Mutational analysis of an antibody Fv against a carrot H15 domain-containing protein

The surface covered by the antibody Fv combines an extended N-terminal loop with a neighbouring helical face bearing aromatic and polar side chains. It belongs to an H15 domain-containing protein from Daucus carota subsp. sativus, of which the sequence here may be a single domain. All structures and binding outcomes below are computational predictions, and none has been measured experimentally.

Target sequence: MVLMMNAQPSNYKEPSRPSYEEMICQAISSLNNKNGSSSTAIAKFIQKHYGRLPNNSRKKLLGRLKKLVASNKLVRVKNSFKLPP

Starting Fv: VH: QVQLQQSGPRLVRPSQTLSLTCAISGDSISSDDDAFSWIRQSPSRGLEWLGRTFPYSPEDNEYAVSVKSRITVNPDTSRNQFTLQLNSVTPEDTALYYCARTAYLGGGGILDYWGQGTLVTVSS VL: QSALTQPASVSGSPGQSITISCTGTSSDIGRYNFVTWYQQHPDKAPKVLLYYVSKRPSGVSSRFSGSKSGNTASLTISGLQAEDQADYHCSSAASDASWVFGGGTKLTVL

Predicted complex (target, then binder):
């Protein structure tokens, strides 16, 4: 059928949003702020590059940031977050 | 299954406006998570992203710097389609034009469904 | 001119592995992991092969893999097959929120 000119395979499944950990790490890396990145800056990066976030996403994001700090996957400096050295 | 069907003229004279339409089936243009883009392709420049619309937030539309003074992308949610208007065309705008869905959830904006392409020639 | 640099052509024999490079700058590939590879057969629209540098959508063969280092992203096709003969395009996010594309690479399978 002429209207079926898309090259995608029949079992294509559009990508889903990655984990908060993955999005947070990408945001911190790309923002590349030597003093770390604030939760506000991280939230804005995610909205711009991963699509709109659900309601209450700032509270959920902050919870994930705290969890990542507790598990030594992030370092907190005052109100900002950095990747471990 | 998402499908994009393009329509519009194949010959446009210099200084006129190039207008193309992209109709979507199998998905709603009104999705909050997706945008819709126009891309063109020529032998000399390859693929070139022109612009995108967020149908429920058109104030967030973005356009490539190279064409931003001449381009408009308009959603038409009642017809489940969107349009390209490129003003003041020159022969440098001759290209194969595609519409595509931009999926953001995988990160960075992915053009996962494309129309069939429309070869547009700009000449007198 | 393309913002990202790809070789114009690459060739290989069935069963071999080939790698296509995509070189940008610290304002695009060097800054973001939003690198996408598209495959385009003649007279058809491009299709997504890889996104986020190395992730494969469902339905894409594991013979396609991706990586990046510094300002260069790479697509590797292992176990080359005749149907892999196509054009390959890379793209990346850029610092001004636009997308940029490479010039494309024609792969010939001999």
């Amino acid at each position: 059928m002429v209207l079926m000119m898309n090259a995608q395979p029949s079992n294509y499944k559009e990508p889903s949003r990655p984990s908060y950990e993955e999005m947070i790490c990408q945001a911190i890396s790309s923002l590349n702020n030597k003093n770390g990145s604030s939760s506000t800056a991280i939230a804005k990066f995610i909205q711009k590059h991963y699509g709109r976030l659900p309601n209450n996403s700032r509270k959920k994001l902050l919870g994930r940031l705290k969890k990542l700090v507790a598990s030594n996957k992030l370092v907190r400096v005052k109100n900002s977050f950095k990747l471990p050295p | 299954q998402v499908q994009l069907q393009q329509s519009g003229p194949r010959l446009v004279r210099p200084s006129q406006t190039l207008s193309l339409t992209c109709a979507i089936s199998g998905d709603s243009i009104s999705s909050d998570d997706d945008a819709f883009s126009w891309i063109r392709q020529s032998p000399s420049r390859g693929l070139e992203w022109l612009g995108r619309t967020f149908p429920y937030s058109p104030e967030d539309n973005e356009y490539a710097v190279s064409v931003k003074s001449r381009i408009t992308v308009n959603p038409d949610t009642s017809r489940n389609q969107f349009t390209l208007q490129l003003n003041s065309v020159t022969p440098e705008d001759t290209a194969l034009y595609y519409c595509a869905r931009t999926a953001y959830l995988g990160g960075g904006g992915i053009l996962d469904y494309w129309g069939q392409g429309t070869l547009v020639t700009v000449s007198s | 001119q393309s913002a990202l640099t790809q070789p114009a052509s690459v060739s290989g024999s069935p069963g071999q592995s080939i790698t296509i490079s995509c070189t940008g700058t610290s304002s695009d590939i060097g800054r973001y992991n939003f690198v996408t590879w598209y495959q385009q057969h003649p007279d058809k629209a491009p299709k997504v092969l890889l996104y986020y540098v190395s992730k494969r959508p469902s339905g894409v063969s594991s013979r396609f893999s991706g990586s990046k280092s510094g300002n260069t992203a790479s697509l590797t096709i292992s176990g080359l097959q005749a149907e892999d003969q196509a054009d390959y395009h890379c793209s990346s996010a850029a610092s001004d929120a636009s997308w940029v594309f490479g010039g494309g690479t024609k792969l010939t399978v001999l």

Numbering is sequential along each chain. Binder residues are marked VH or VL, and unmarked residues belong to the target. At the start, CDR-H3 reaches from Tyr12, Glu14 and Pro15 in the loop across to His49 and Tyr50, while CDR-L1 covers Gln26, Ser30 and Phe45 on the helices. Each round is built on and compared with the baseline, the best design so far.

1. VH D32N + D34Y + A103H is predicted to improve binding and becomes the baseline. In CDR-H1, VH Asp34 places a negative charge near Glu14, whereas tyrosine packs against that glutamate and hydrogen-bonds to it. VH Asn32 turns a marginal contact with Arg52 into packing and a backbone hydrogen bond. In CDR-H3, VH His103 reaches Glu14 and Pro15, where alanine has no lasting contact. Relief of charge repulsion plausibly helps, but the three contributions cannot be separated.

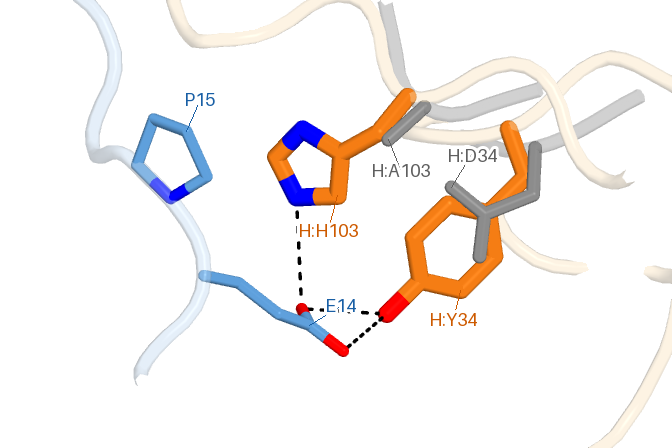
VH D34Y + A103H beside Glu14 and Pro15, with old side chains in gray, new ones in orange and target residues in blue. In every panel, a dashed line is a polar contact in that particular model; the text follows the consensus of the predictions, so the two can differ.

2. VH Y113E is predicted to impair binding severely and is discarded. The CDR-H3 tyrosine lies against Gln8 and Tyr12, and the mutant cannot be placed reliably on the target. A charged carboxylate is probably a poor substitute for a ring in this packing role.

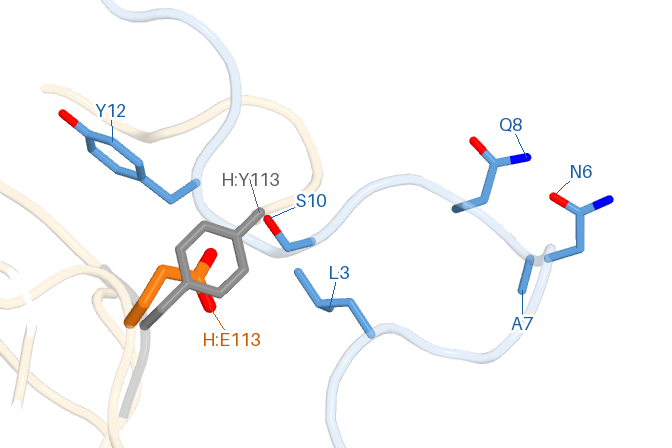
VH Y113E with the target's Asn6, Gln8, Tyr12 and their neighbours.

3. VL Y32R leaves predicted binding about the same, so the tyrosine stays. At this CDR-L1 position, arginine keeps the contact with Ser30 but gives up Phe45 and His49. New backbone hydrogen bonds from VL Arg31 and VH Leu105 may offset the loss.

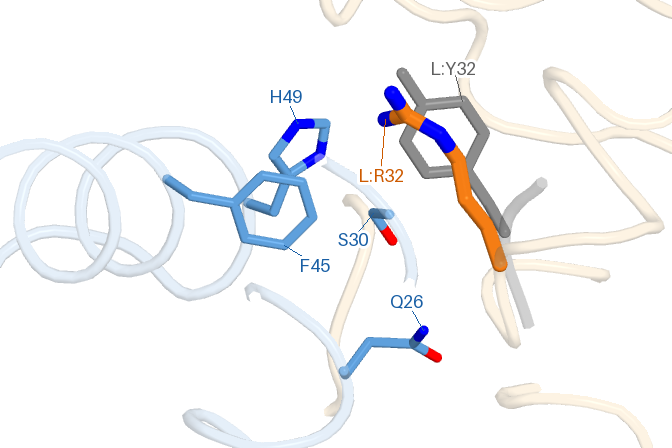
VL Y32R with Gln26, Ser30, Phe45 and His49.

4. With VH T102I, binding is predicted to improve, and the mutation is kept. Neither residue at this CDR-H3 position touches the target consistently. The adjacent VH His103 shifts its hydrogen bond from Glu14 to the Pro15 backbone, and VH Asp27 no longer sits near the like-charged Glu14, suggesting an indirect effect on loop shape.

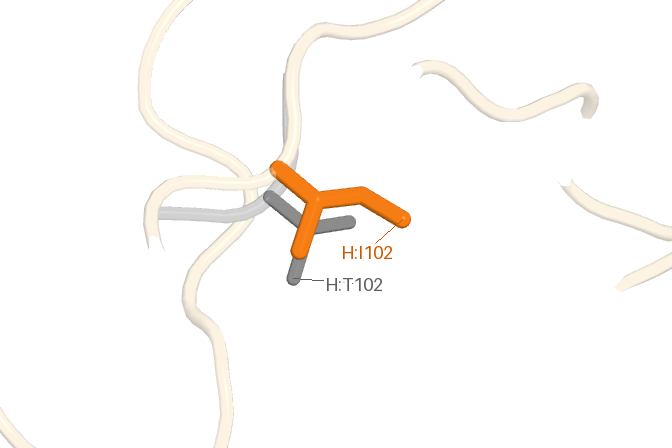
VH T102I, with no target residue near enough to draw.

5. VH H103K + I110M is predicted to impair binding greatly, and the baseline stands. Both original CDR-H3 residues rest on Pro15, and the mutant has no dependable bound structure. Flexible chains may cradle the proline less well than a ring and a branched side chain, although either mutation could be responsible.

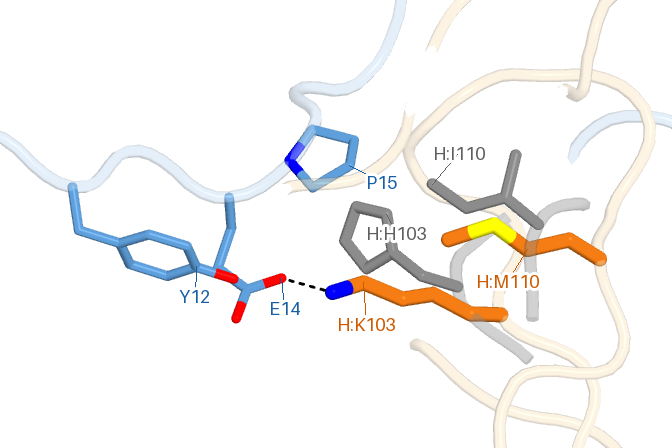
VH H103K + I110M with Tyr12, Glu14 and Pro15.

6. VL R31Y is predicted to impair binding sharply and is dropped. The CDR-L1 arginine packs against Ser30 and hydrogen-bonds to it through both backbone and side chain. Tyrosine may be unable to reproduce that polar fit, but the mutant complex is too uncertain to show this.

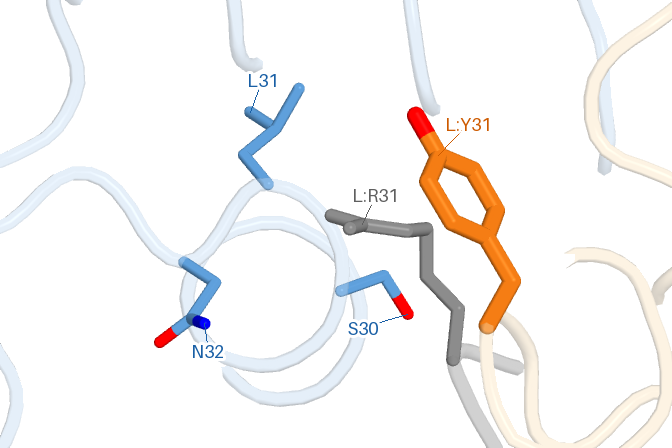
VL R31Y with Ser30, Leu31 and Asn32 of the target.

7. VL K55R is predicted to improve binding and joins the baseline. Lysine and arginine both form a salt bridge from CDR-L2 to Glu22. Elsewhere, VH Val2 gains a hydrogen bond to Asn6 and VL Tyr52 loses one to Tyr50. The broad guanidinium group may pair better with the carboxylate, though the contacts alone do not explain the gain.

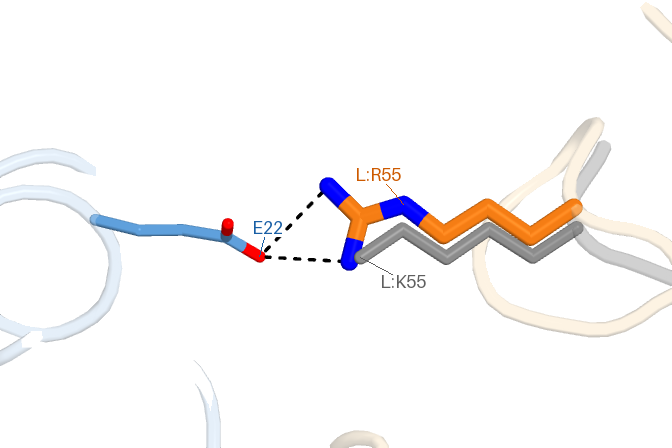
VL K55R beside Glu22.

8. Together, VH I110Y + VL F34Y are predicted to impair binding strongly, and neither is retained. VH Ile110 touches Pro15, while VL Phe34 in CDR-L1 nestles among Gln26, Phe45, His49 and Tyr50. The mutant's position is unresolved. Added bulk or polarity may be hard to accommodate at one or both sites.

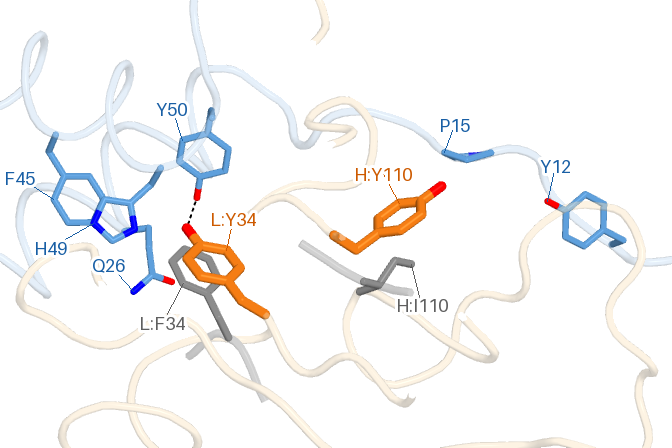
VH I110Y + VL F34Y with Tyr12, Pro15, Gln26, Phe45, His49 and Tyr50.

9. VH Y56F + VL F34V is predicted to impair binding severely and is set aside. VH Tyr56 in CDR-H2, which lies against Arg52, loses its hydroxyl, and VL Phe34 loses its ring. No reliable complex emerges. With round 8, this suggests that the aromatic patch prefers phenylalanine, although neither round changes VL Phe34 alone.

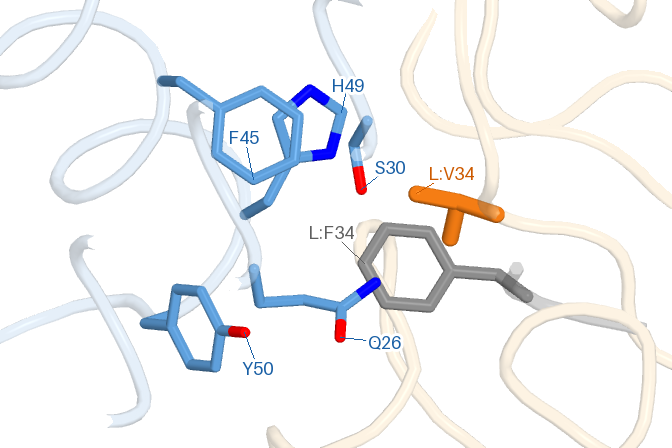
VL F34V with Gln26, Ser30, Phe45, His49 and Tyr50.

10. VH N32D + VL R55K, which restores two starting residues, is predicted to impair binding greatly and is not adopted. The Glu22 salt bridge survives, but VH Asp32 only grazes Arg52 despite their opposite charges. Round 7 suggests that lysine accounts for some of the loss, whose size these modest contact changes do not explain.

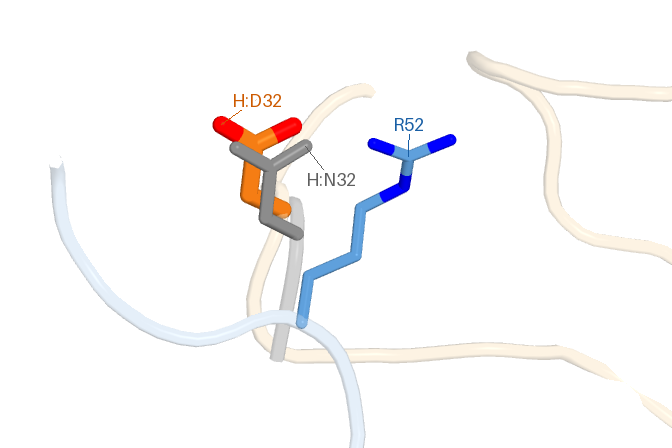
VH N32D beside Arg52.

11. VH L111F makes little difference to predicted binding, and leucine remains. Neither side chain engages the target steadily from this CDR-H3 position. Two framework contacts, with Asn6 and Gln8, disappear at no evident cost.

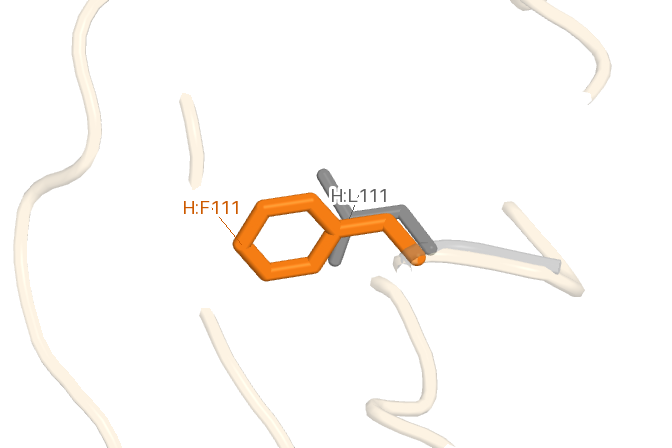
VH L111F, with no target residue close enough to show.

12. Predicted binding is essentially unchanged by VH Y104F, which is not carried forward. The CDR-H3 tyrosine lies against Gly51, and phenylalanine touches both Gly51 and Tyr50. In this baseline, the ring appears sufficient without its hydroxyl.

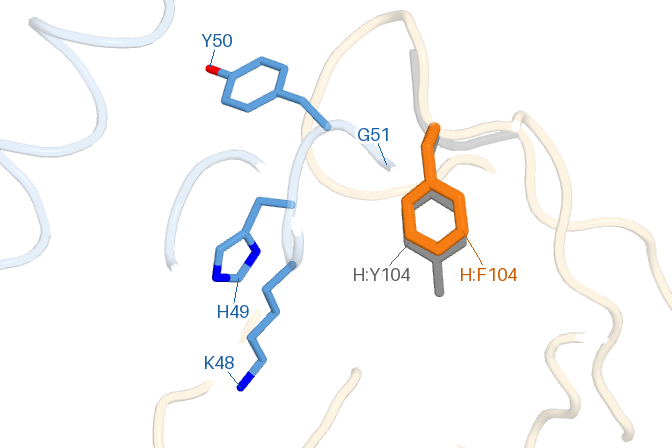
VH Y104F with Lys48, His49, Tyr50 and Gly51.

13. VH H103V is predicted to be roughly neutral, so histidine stays. Valine only brushes Glu14 and Pro15 and cannot supply the side-chain hydrogen bond to the Pro15 backbone. The histidine's contacts therefore seem dispensable here, which cautions against crediting it with the gain in round 1.

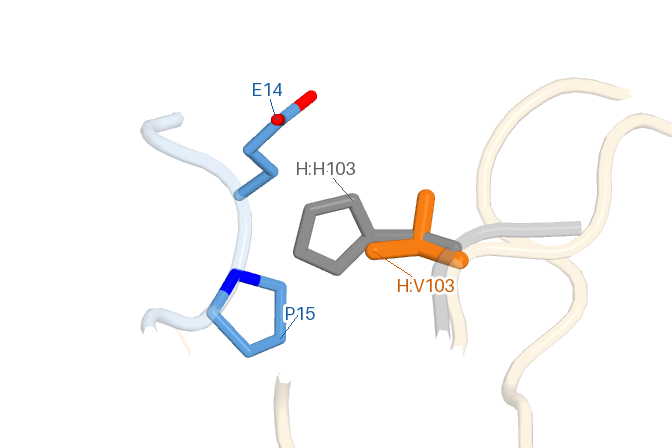
VH H103V with Glu14 and Pro15.

14. VH Y34R + VL A97Y is predicted to improve binding, and both mutations enter the baseline. VH Arg34 replaces the tyrosine's hydrogen bond and packing with a salt bridge to Glu14. In CDR-L3, VL Tyr97 lies against Lys48 and His49, where alanine makes no stable contact, and the framework residue VH Glu62 gains a salt bridge to Lys48. Charge pairing and added packing may both contribute.

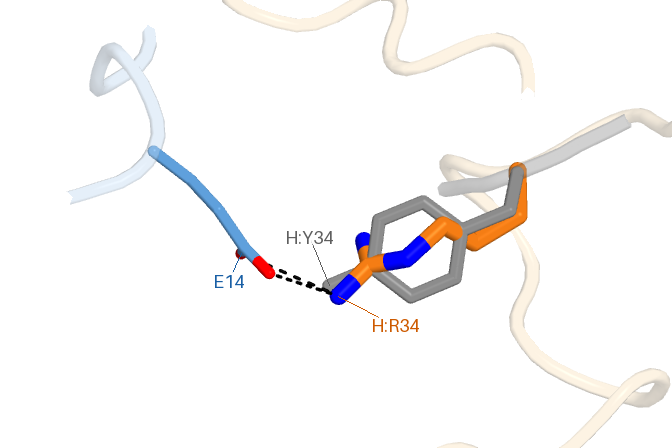
VH Y34R beside Glu14.

15. VH Y104F, repeated on the new baseline, is predicted to impair binding and is rejected. Both rings contact Tyr50 and Gly51, so local packing does not explain the difference from round 12. VH His103 switches its hydrogen bond from Pro15 to Glu14 in both rounds, but here VH Tyr113 also loses Asn6. The mutation's effect seems to depend on the surrounding sequence.

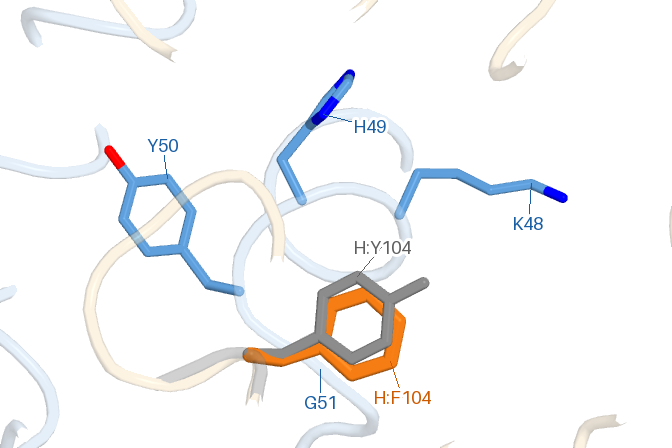
VH Y104F alongside Lys48, His49, Tyr50 and Gly51.

16. VH N32D + G108S is predicted to impair binding strongly, leaving the baseline in place. VH Asp32 still contacts Arg52, and VH Ser108 in CDR-H3 keeps the backbone hydrogen bond to His49 while adding packing. These contacts offer no clear cause. The aspartate is shared with round 10, but the loop may also need the conformational freedom of glycine.

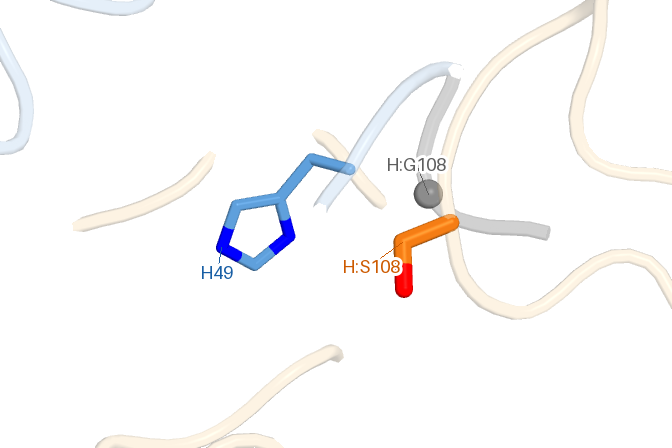
VH G108S beside His49.

The best design is that of round 14, which carries VH D32N + D34R + T102I + A103H and VL K55R + A97Y. Its interface is modelled with confidence, and it is predicted to bind far better than the starting Fv.

Final Fv: VH: QVQLQQSGPRLVRPSQTLSLTCAISGDSISSNDRAFSWIRQSPSRGLEWLGRTFPYSPEDNEYAVSVKSRITVNPDTSRNQFTLQLNSVTPEDTALYYCARIHYLGGGGILDYWGQGTLVTVSS VL: QSALTQPASVSGSPGQSITISCTGTSSDIGRYNFVTWYQQHPDKAPKVLLYYVSRRPSGVSSRFSGSKSGNTASLTISGLQAEDQADYHCSSAASDYSWVFGGGTKLTVL

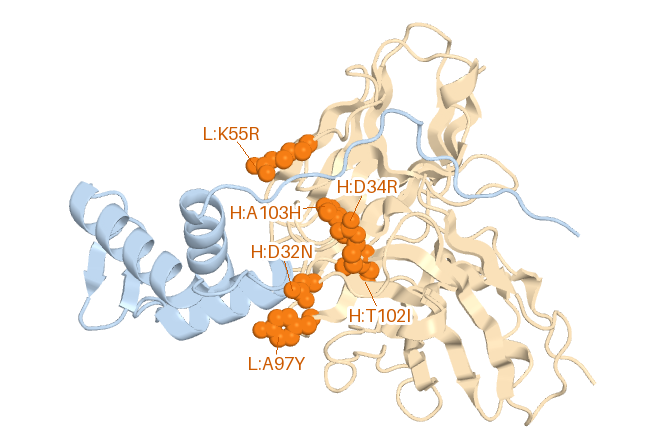
The final complex, with the target in pale blue, the binder in pale orange and side chains that differ from the start as orange spheres.

The predictions favour basic side chains opposite the target's glutamates: VH Arg34 and VH Arg101 at Glu14, and arginine over lysine at VL 55, facing Glu22. They also favour aromatic packing, with VH Tyr113 on Tyr12, VL Phe34 among Phe45, His49 and Tyr50, VH Tyr104 at Tyr50 and Gly51, and VL Tyr97 at Lys48 and His49. VL Arg31 supplies hydrogen bonds at Ser30, and VH Ile102 appears to help indirectly. The best design also has asparagine at VH 32, glycine at VH 108 and isoleucine at VH 110, although these preferences, like those at VH 34, VL 34 and VL 97, rest on combined mutations.

The predictions argue most directly against glutamate at VH 113, tyrosine at VL 31 and, in the final sequence, phenylalanine at VH 104. More tentatively, they disfavour aspartate at VH 32 or VH 34 and any resizing of VL Phe34. VL 32, VH 103 and VH 111 each tolerate the one substitution tested there alone, without a predicted gain.